A phenylalanine on a short helix stands out from this site on a Chloroflexota nucleotidyltransferase. Around it lie a strand, some loops and a longer helix carrying a tyrosine and several small residues. The binder is a 63-residue miniprotein of three helices. All the structures and effects on binding described here are computed, and none has been measured.

Target sequence: MSQMNYSELLKHRDDLKRIAAKYKIREIYVIGSVARDQTSSSSDIDFLIELAEGASALGVGGFSYEAEKLLGISVDVIPSFALPGISDGQFKANIEDDAIAL

Starting binder: QPFPSDEELDEAAKGLGKTIKMLVKKGISKEFAINELKKSAKKVNTPEAYKILMDKAEKIANQ

Modelled complex:
Amino acid sequence: MSQMNYSELLKHRDDLKRIAAKYKIREIYVIGSVARDQTSSSSDIDFLIELAEGASALGVGGFSYEAEKLLGISVDVIPSFALPGISDGQFKANIEDDAIAL
Amino acid sequence: QPFPSDEELDEAAKGLGKTIKMLVKKGISKEFAINELKKSAKKVNTPEAYKILMDKAEKIANQ
């Protein structure tokens, strides 16, 4: 079983930023249980991403796939433009409170 | 910029389909999520590659 806390995730920061740059992702935020330092042995890693000019749905999908391959753990990726449409108010509030820029 | 290979499209579709599923769980309609992703995709892919990507991603999101 593998577990990813924030300290362990930081070891991959440069690689994650390289993948993000490849897909024109301007910012990567850690959110969810890793951001709150409340990970379990089977937790997904949750990222919020902010797209730069010229980014596309290919890049959202590509980042998600490559990040999961890099980290060896399931990842969930939320593009920031989707946040206004999320109806789960507690989830949105947690993102706003917890997000940590990489 | 080169047209994405079939493998690149399959890989991106897996990641994007997972994102769509997760957004739906958070209360966004599938149609809305797909449409917002389409809007963010202006001018980066050829229309054909983009259609293939989104068709594959939607299929994965429905699994």

That phenylalanine, the target's Phe81, meets Glu36, Leu37 and Ser40 of the binder's second helix. The binder's first helix runs from the target's Tyr65 across to Ile78 and Phe91, and its Lys18 forms a salt bridge with the target's Glu68. Every substitution below is made in the binder, on the best design so far, and is judged against that design.

With phenylalanine in place of Thr19, the binder is predicted to bind far worse. The threonine, on the first helix, hydrogen bonds to the backbone of the target's Val77, whereas the mutant cannot be placed reliably on the target. Probably a large ring does not fit so close to the strand.

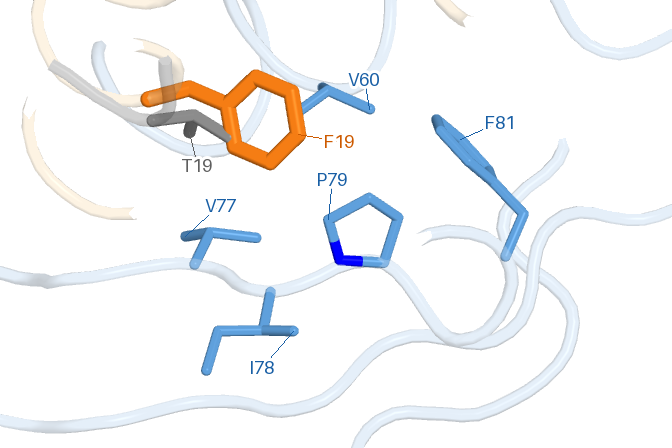
Phenylalanine in place of Thr19 near the target's Val77, Ile78 and Pro79, with the old side chain gray, the new one orange and target residues blue. Each close-up shows one of several predicted models, with close polar atoms joined by dashes; the text follows the consensus of the predictions, so the two can differ.

Alanine in place of Tyr50 is expected to enhance affinity greatly. Neither side chain at this third-helix position touches the target consistently, so direct contacts do not explain the gain. Elsewhere, the binder's Leu16 reaches the target's Gly61, and Gly27 and Ser40 gain hydrogen bonds to the target's Ser87 and the backbone of its Ala57. Removing the ring may let the helices settle differently. This becomes the best design so far.

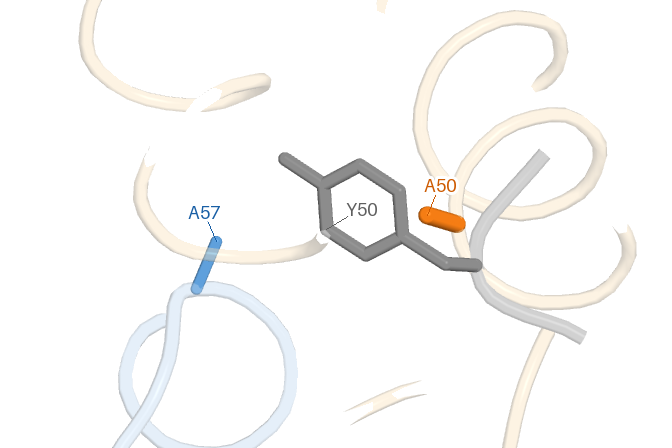
Alanine in place of Tyr50, shown with the target's Ala57.

Glutamine in place of Gly15, together with histidine in place of Lys26, is predicted to destabilize the complex severely. Both sit on the first helix. The glutamine presses against the target's Gly61, Ser64 and Tyr65, which the glycine only grazes, and the binder's Lys14 leaves Tyr65. The histidine stays against the target's Phe91 but loses a backbone hydrogen bond with Asp88. Either could be responsible.

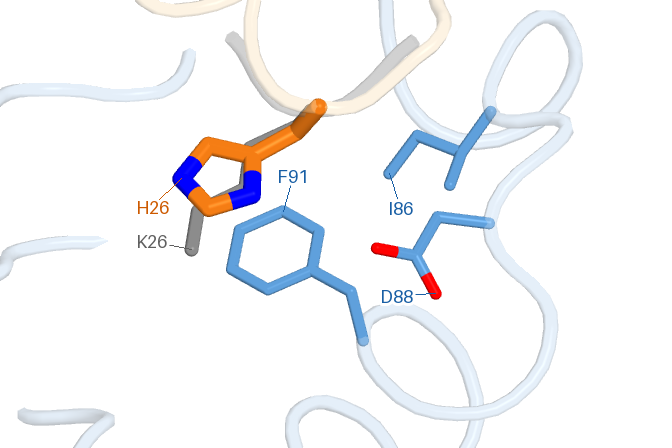
Histidine in place of Lys26 beside the target's Ile86, Asp88 and Phe91.

A mutant with phenylalanine in place of Leu9 and valine in place of Ile28 is predicted to bind much worse. The ring, early in the first helix, rests on the target's Leu58, which the leucine hardly reaches. The shorter valine, in the loop after that helix, keeps the target's Gly85 and Ile86 but gives up Ala82. Their effects cannot be separated here.

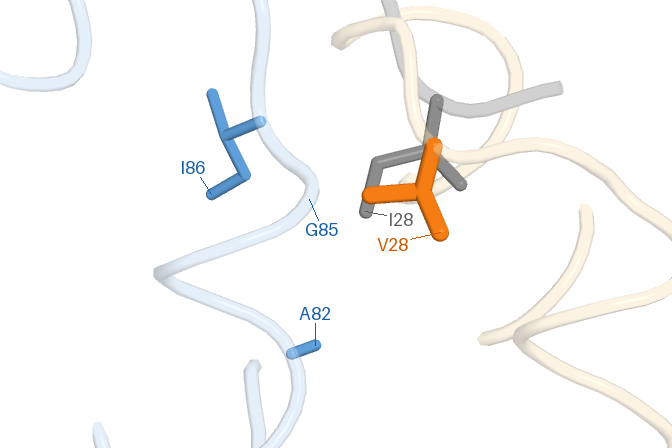
Valine in place of Ile28 with the target's Ala82, Gly85 and Ile86.

Glycine in place of Ala41 is expected to reduce affinity sharply. This second-helix alanine only brushes the target's Ser56 and Ala57, but without it the binder's Ser40 no longer rests against Ala57, and Asn45 loses a hydrogen bond to Ser56. Glycine favors helices much less than alanine does, so it may loosen the segment holding these neighbors.

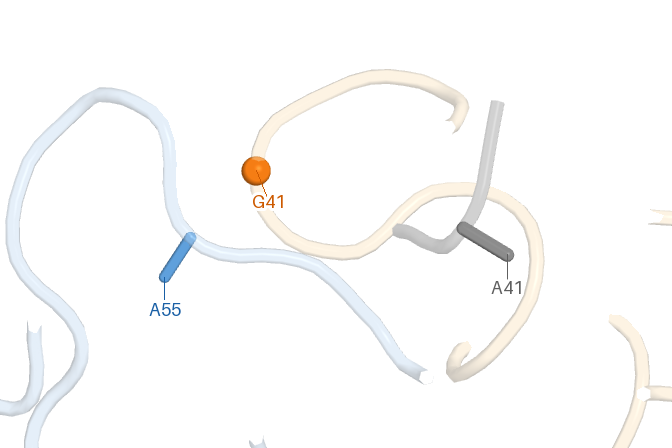
Glycine in place of Ala41 near the target's Ala55, with the old binder laid onto the new pose.

Combining glutamate in place of Lys26 with glutamine in place of Ala41 is predicted to destabilize the complex greatly. The glutamate still lies against the target's Phe91, but brings a negative charge close to Asp88 and loses the backbone bond there. The glutamine reaches the target's Ala57, while the binder's Ser40 and Asn45 again lose contacts. Repulsion and crowding are both plausible causes.

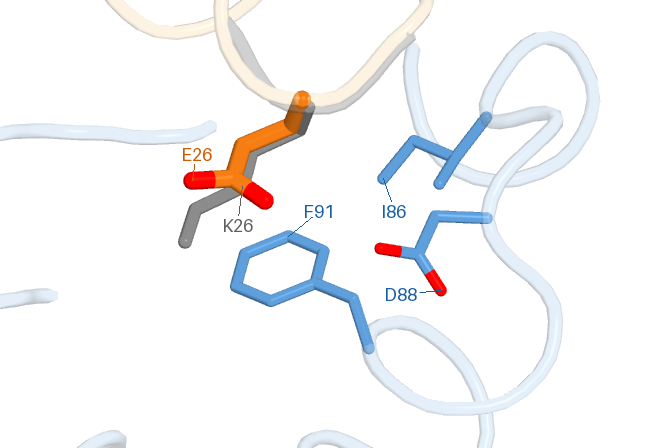
Glutamate in place of Lys26 near the target's Ile86, Asp88 and Phe91.

Arginine in place of Lys26, with isoleucine in place of Glu58, leaves predicted affinity about the same. The arginine preserves the lysine's contacts and adds a salt bridge to the target's Asp88, while the binder's position 58, on the third helix, stays clear of the interface. An exposed salt bridge often gains little over contact with water, which may apply here. Neither substitution is kept.

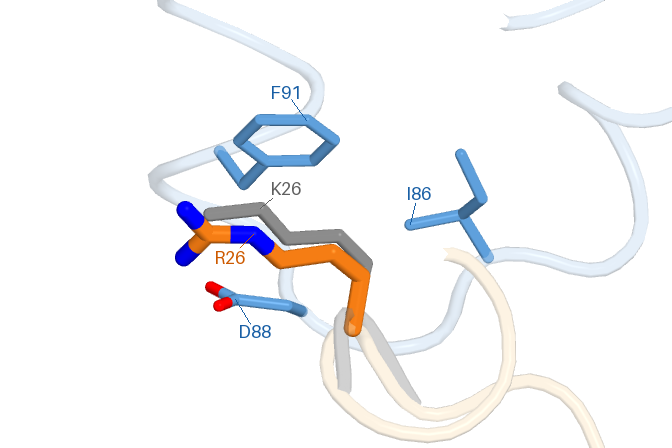
Arginine in place of Lys26 alongside the target's Ile86, Asp88 and Phe91.

With leucine in place of Glu11 and aspartate in place of Lys26, the binder is predicted to bind far worse. The original residues lie against the target's Tyr65 and Phe91 respectively, but the mutant has no trustworthy pose to inspect. An acid near the target's Asp88 is again a suspect, though the leucine may contribute.

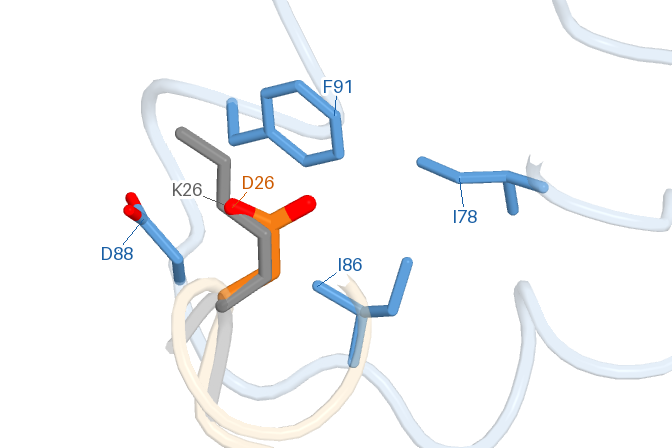
Aspartate in place of Lys26 near the target's Ile78, Ile86, Asp88 and Phe91, with the mutant laid onto the earlier design's pose.

Phenylalanine in place of Glu11, paired with alanine in place of Leu37, is expected to reduce affinity drastically. Again the binding mode is too uncertain to read. Leu37 spans the target's Ala57 and Phe81, so alanine would probably leave a hollow, although the new ring near the target's Tyr65 could also be at fault.

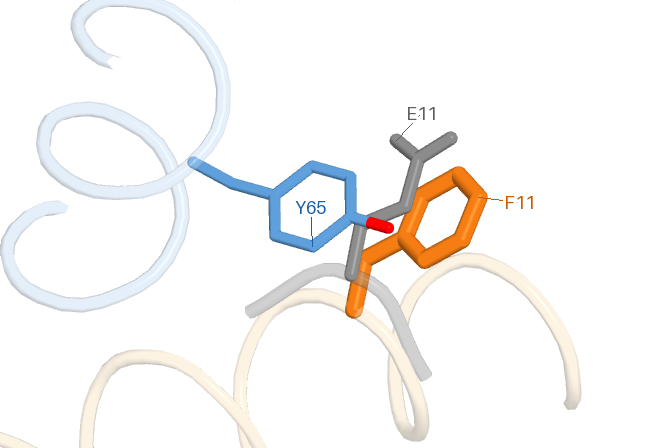
Phenylalanine in place of Glu11 beside the target's Tyr65.

Aspartate in place of Phe32 and glycine in place of Glu36 are together predicted to destabilize the complex severely. Position 32 loses its contact with the target's Gly85, position 36 all but leaves Phe81, and the binder's Leu37 and Ser40 lose contacts with the target's Ala57. The pair strips nonpolar surface from the second helix and may also weaken the helix itself.

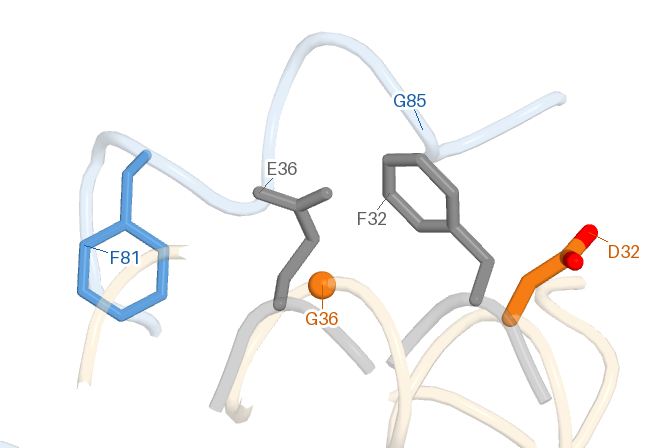
Aspartate in place of Phe32 and glycine in place of Glu36, with the target's Phe81 and Gly85.

The mutant with methionine in place of Glu36 and valine in place of Leu37 is predicted to bind much worse. Methionine covers the target's Phe81 and extends to Ala82, but valine falls short of Phe81 and scarcely reaches Ala57. The binder's Leu23 also shifts from the target's Ile78 to Ile86. Shrinking position 37 is a likely cost, though it is not tested alone.

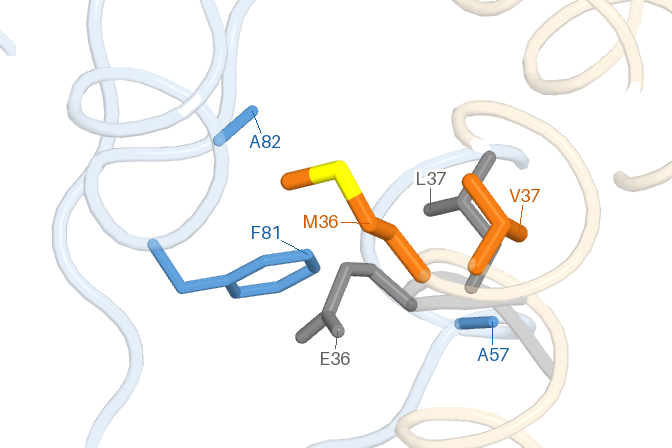
Methionine in place of Glu36 and valine in place of Leu37, with the target's Ala57, Phe81 and Ala82.

Valine in place of Ile28, now with phenylalanine in place of Leu37, is expected to enhance affinity. The ring keeps the target's Ala57 and Phe81 and also reaches Val60 and Pro79, apparently filling a hydrophobic patch that leucine only partly covers. The valine gives up the target's Ala82 but forms a backbone hydrogen bond with Gly85. The binder's Lys26 gains the target's Ile78, Ile86 and Ser87, while Thr19 loses its bond to Val77. The credit belongs to the pair, and both are carried forward with Ala50 in the best design so far.

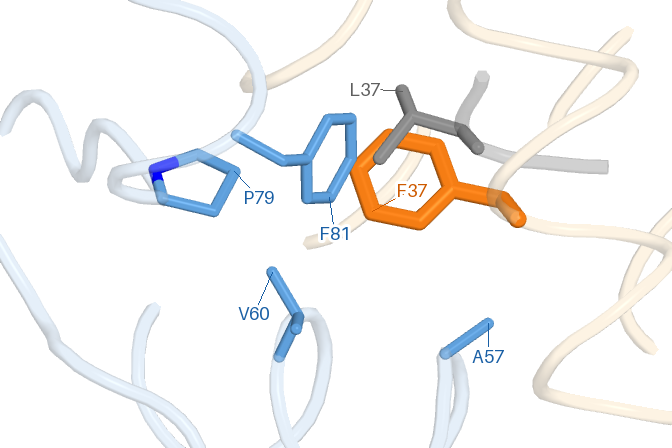
Phenylalanine in place of Leu37 among the target's Ala57, Val60, Pro79 and Phe81.

Glutamine in place of Gly15, with leucine in place of Met22, is predicted to destabilize the complex greatly. The glutamine lies along the target's longer helix and hydrogen bonds to Glu68, but the binder's Ala12 and Lys14 come away from the target's Leu58 and Tyr65. On the target's strand, leucine retains Asp76 and Ile78 but misses Val77, which methionine reaches.

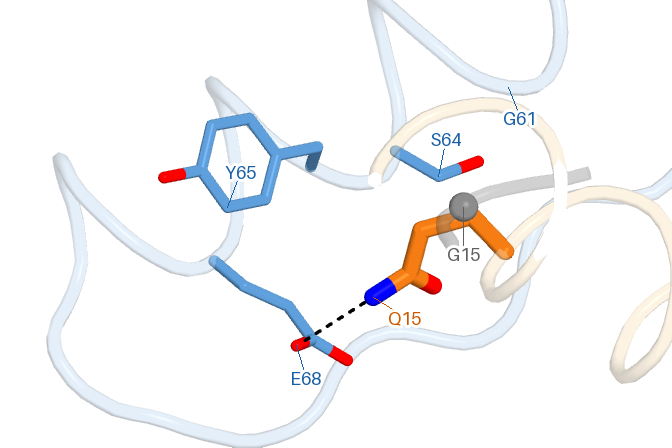
Glutamine in place of Gly15 facing the target's Gly61, Ser64, Tyr65 and Glu68.

On its own, glutamine in place of Gly15 is expected to reduce affinity sharply, so it needs no partner to do harm. It touches the target's Gly61 and Tyr65, while the binder's Lys14, Leu16 and Lys18 lose their contacts with the target's Tyr65, Val60 and Ser74 respectively. Glycine seems to let the two helices approach closely, with glutamine acting as a wedge.

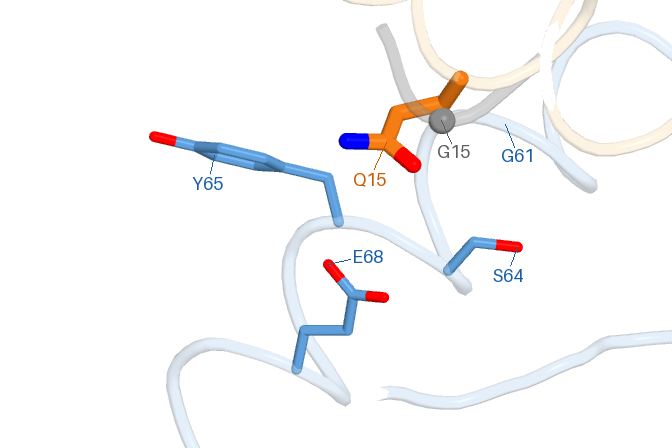
Glutamine in place of Gly15, shown with the target's Gly61, Ser64, Tyr65 and Glu68.

With serine in place of Val44, the binder is predicted to bind worse. The valine, at the end of the second helix, nestles against the target's Gly54 and Ser56. Serine hydrogen bonds to both instead, and farther away the binder's Phe32 leaves the target's Phe81. The new bonds, which compete with water, apparently do not repay the lost nonpolar contact.

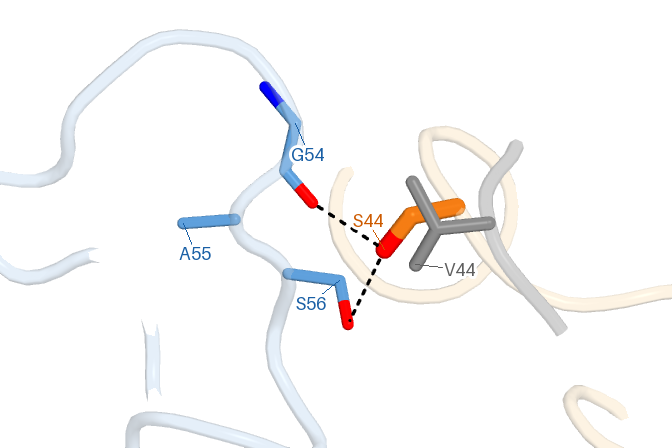
Serine in place of Val44 beside the target's Gly54, Ala55 and Ser56.

Lysine in place of Glu11 is expected to make little difference to affinity. Both residues lie against the target's Tyr65, which suggests that the carbon stem of the side chain matters more than its charge. The glutamate stays.

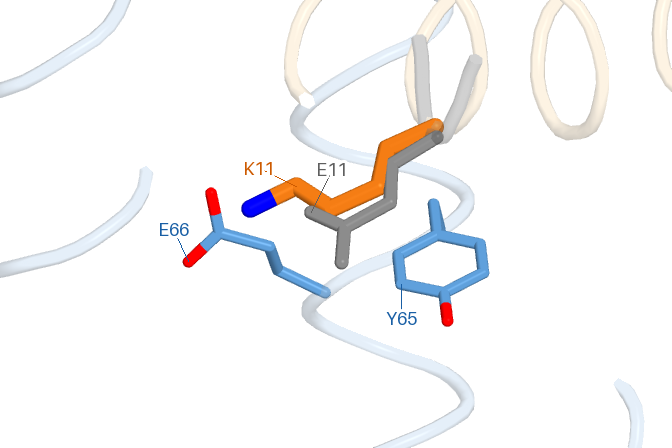
Lysine in place of Glu11 near the target's Tyr65 and Glu66.

Glutamine in place of Gly15, combined with aspartate in place of Asn45, is predicted to bind far worse. The aspartate, in the loop after the second helix, gains a hydrogen bond to the target's Ser56, and the glutamine gains one to Glu68. Yet the binder's Ala12, Lys14 and Leu16 each lose a contact with the target's longer helix, consistent with the same wedging.

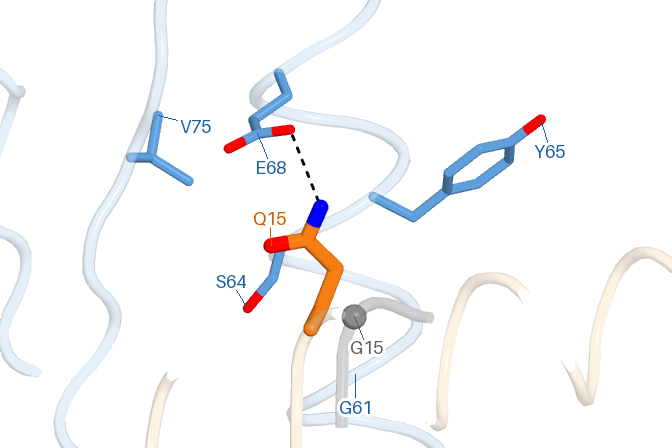
Glutamine in place of Gly15 with the target's Gly61, Ser64, Tyr65, Glu68 and Val75.

The best design overall has valine in place of Ile28, phenylalanine in place of Leu37 and alanine in place of Tyr50. It is predicted to bind far better than the starting binder, with a confidently modelled interface.

Final binder: QPFPSDEELDEAAKGLGKTIKMLVKKGVSKEFAINEFKKSAKKVNTPEAAKILMDKAEKIANQ

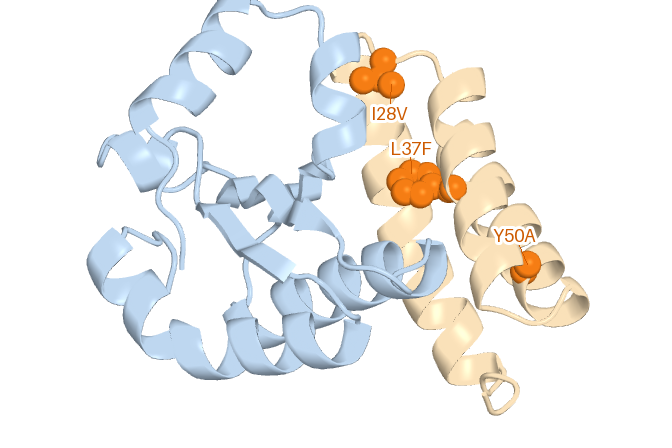
The final complex, with the target pale blue, the binder pale orange and the side chains that differ from the start as orange spheres.

For this target, the predictions favor a large hydrophobic residue at binder position 37, with phenylalanine spanning the target's Ala57, Val60, Pro79 and Phe81, in company with Val28 against the target's Gly85 and Ile86. The binder's Phe32 and Glu36 complete the cover of Phe81, and Val44 is preferred to serine beside the target's Gly54 and Ser56. On the first helix, Leu16, Met22 and Leu23 supply nonpolar contacts and Lys18 pairs with the target's Glu68, though none of these is varied alone. Position 26 suits lysine or arginine, and position 11 accepts glutamate or lysine.

The predictions also favor keeping some binder residues small: glycine at 15, threonine at 19, and alanine at 41 and 50. They argue against glutamine at 15, a ring at 19 and glycine at 41. Less certainly, since these come only in pairs, they argue against shrinking position 37 or placing an acid at 26 near the target's Asp88. Throughout, a close fit appears to count for more than added side-chain hydrogen bonds or salt bridges.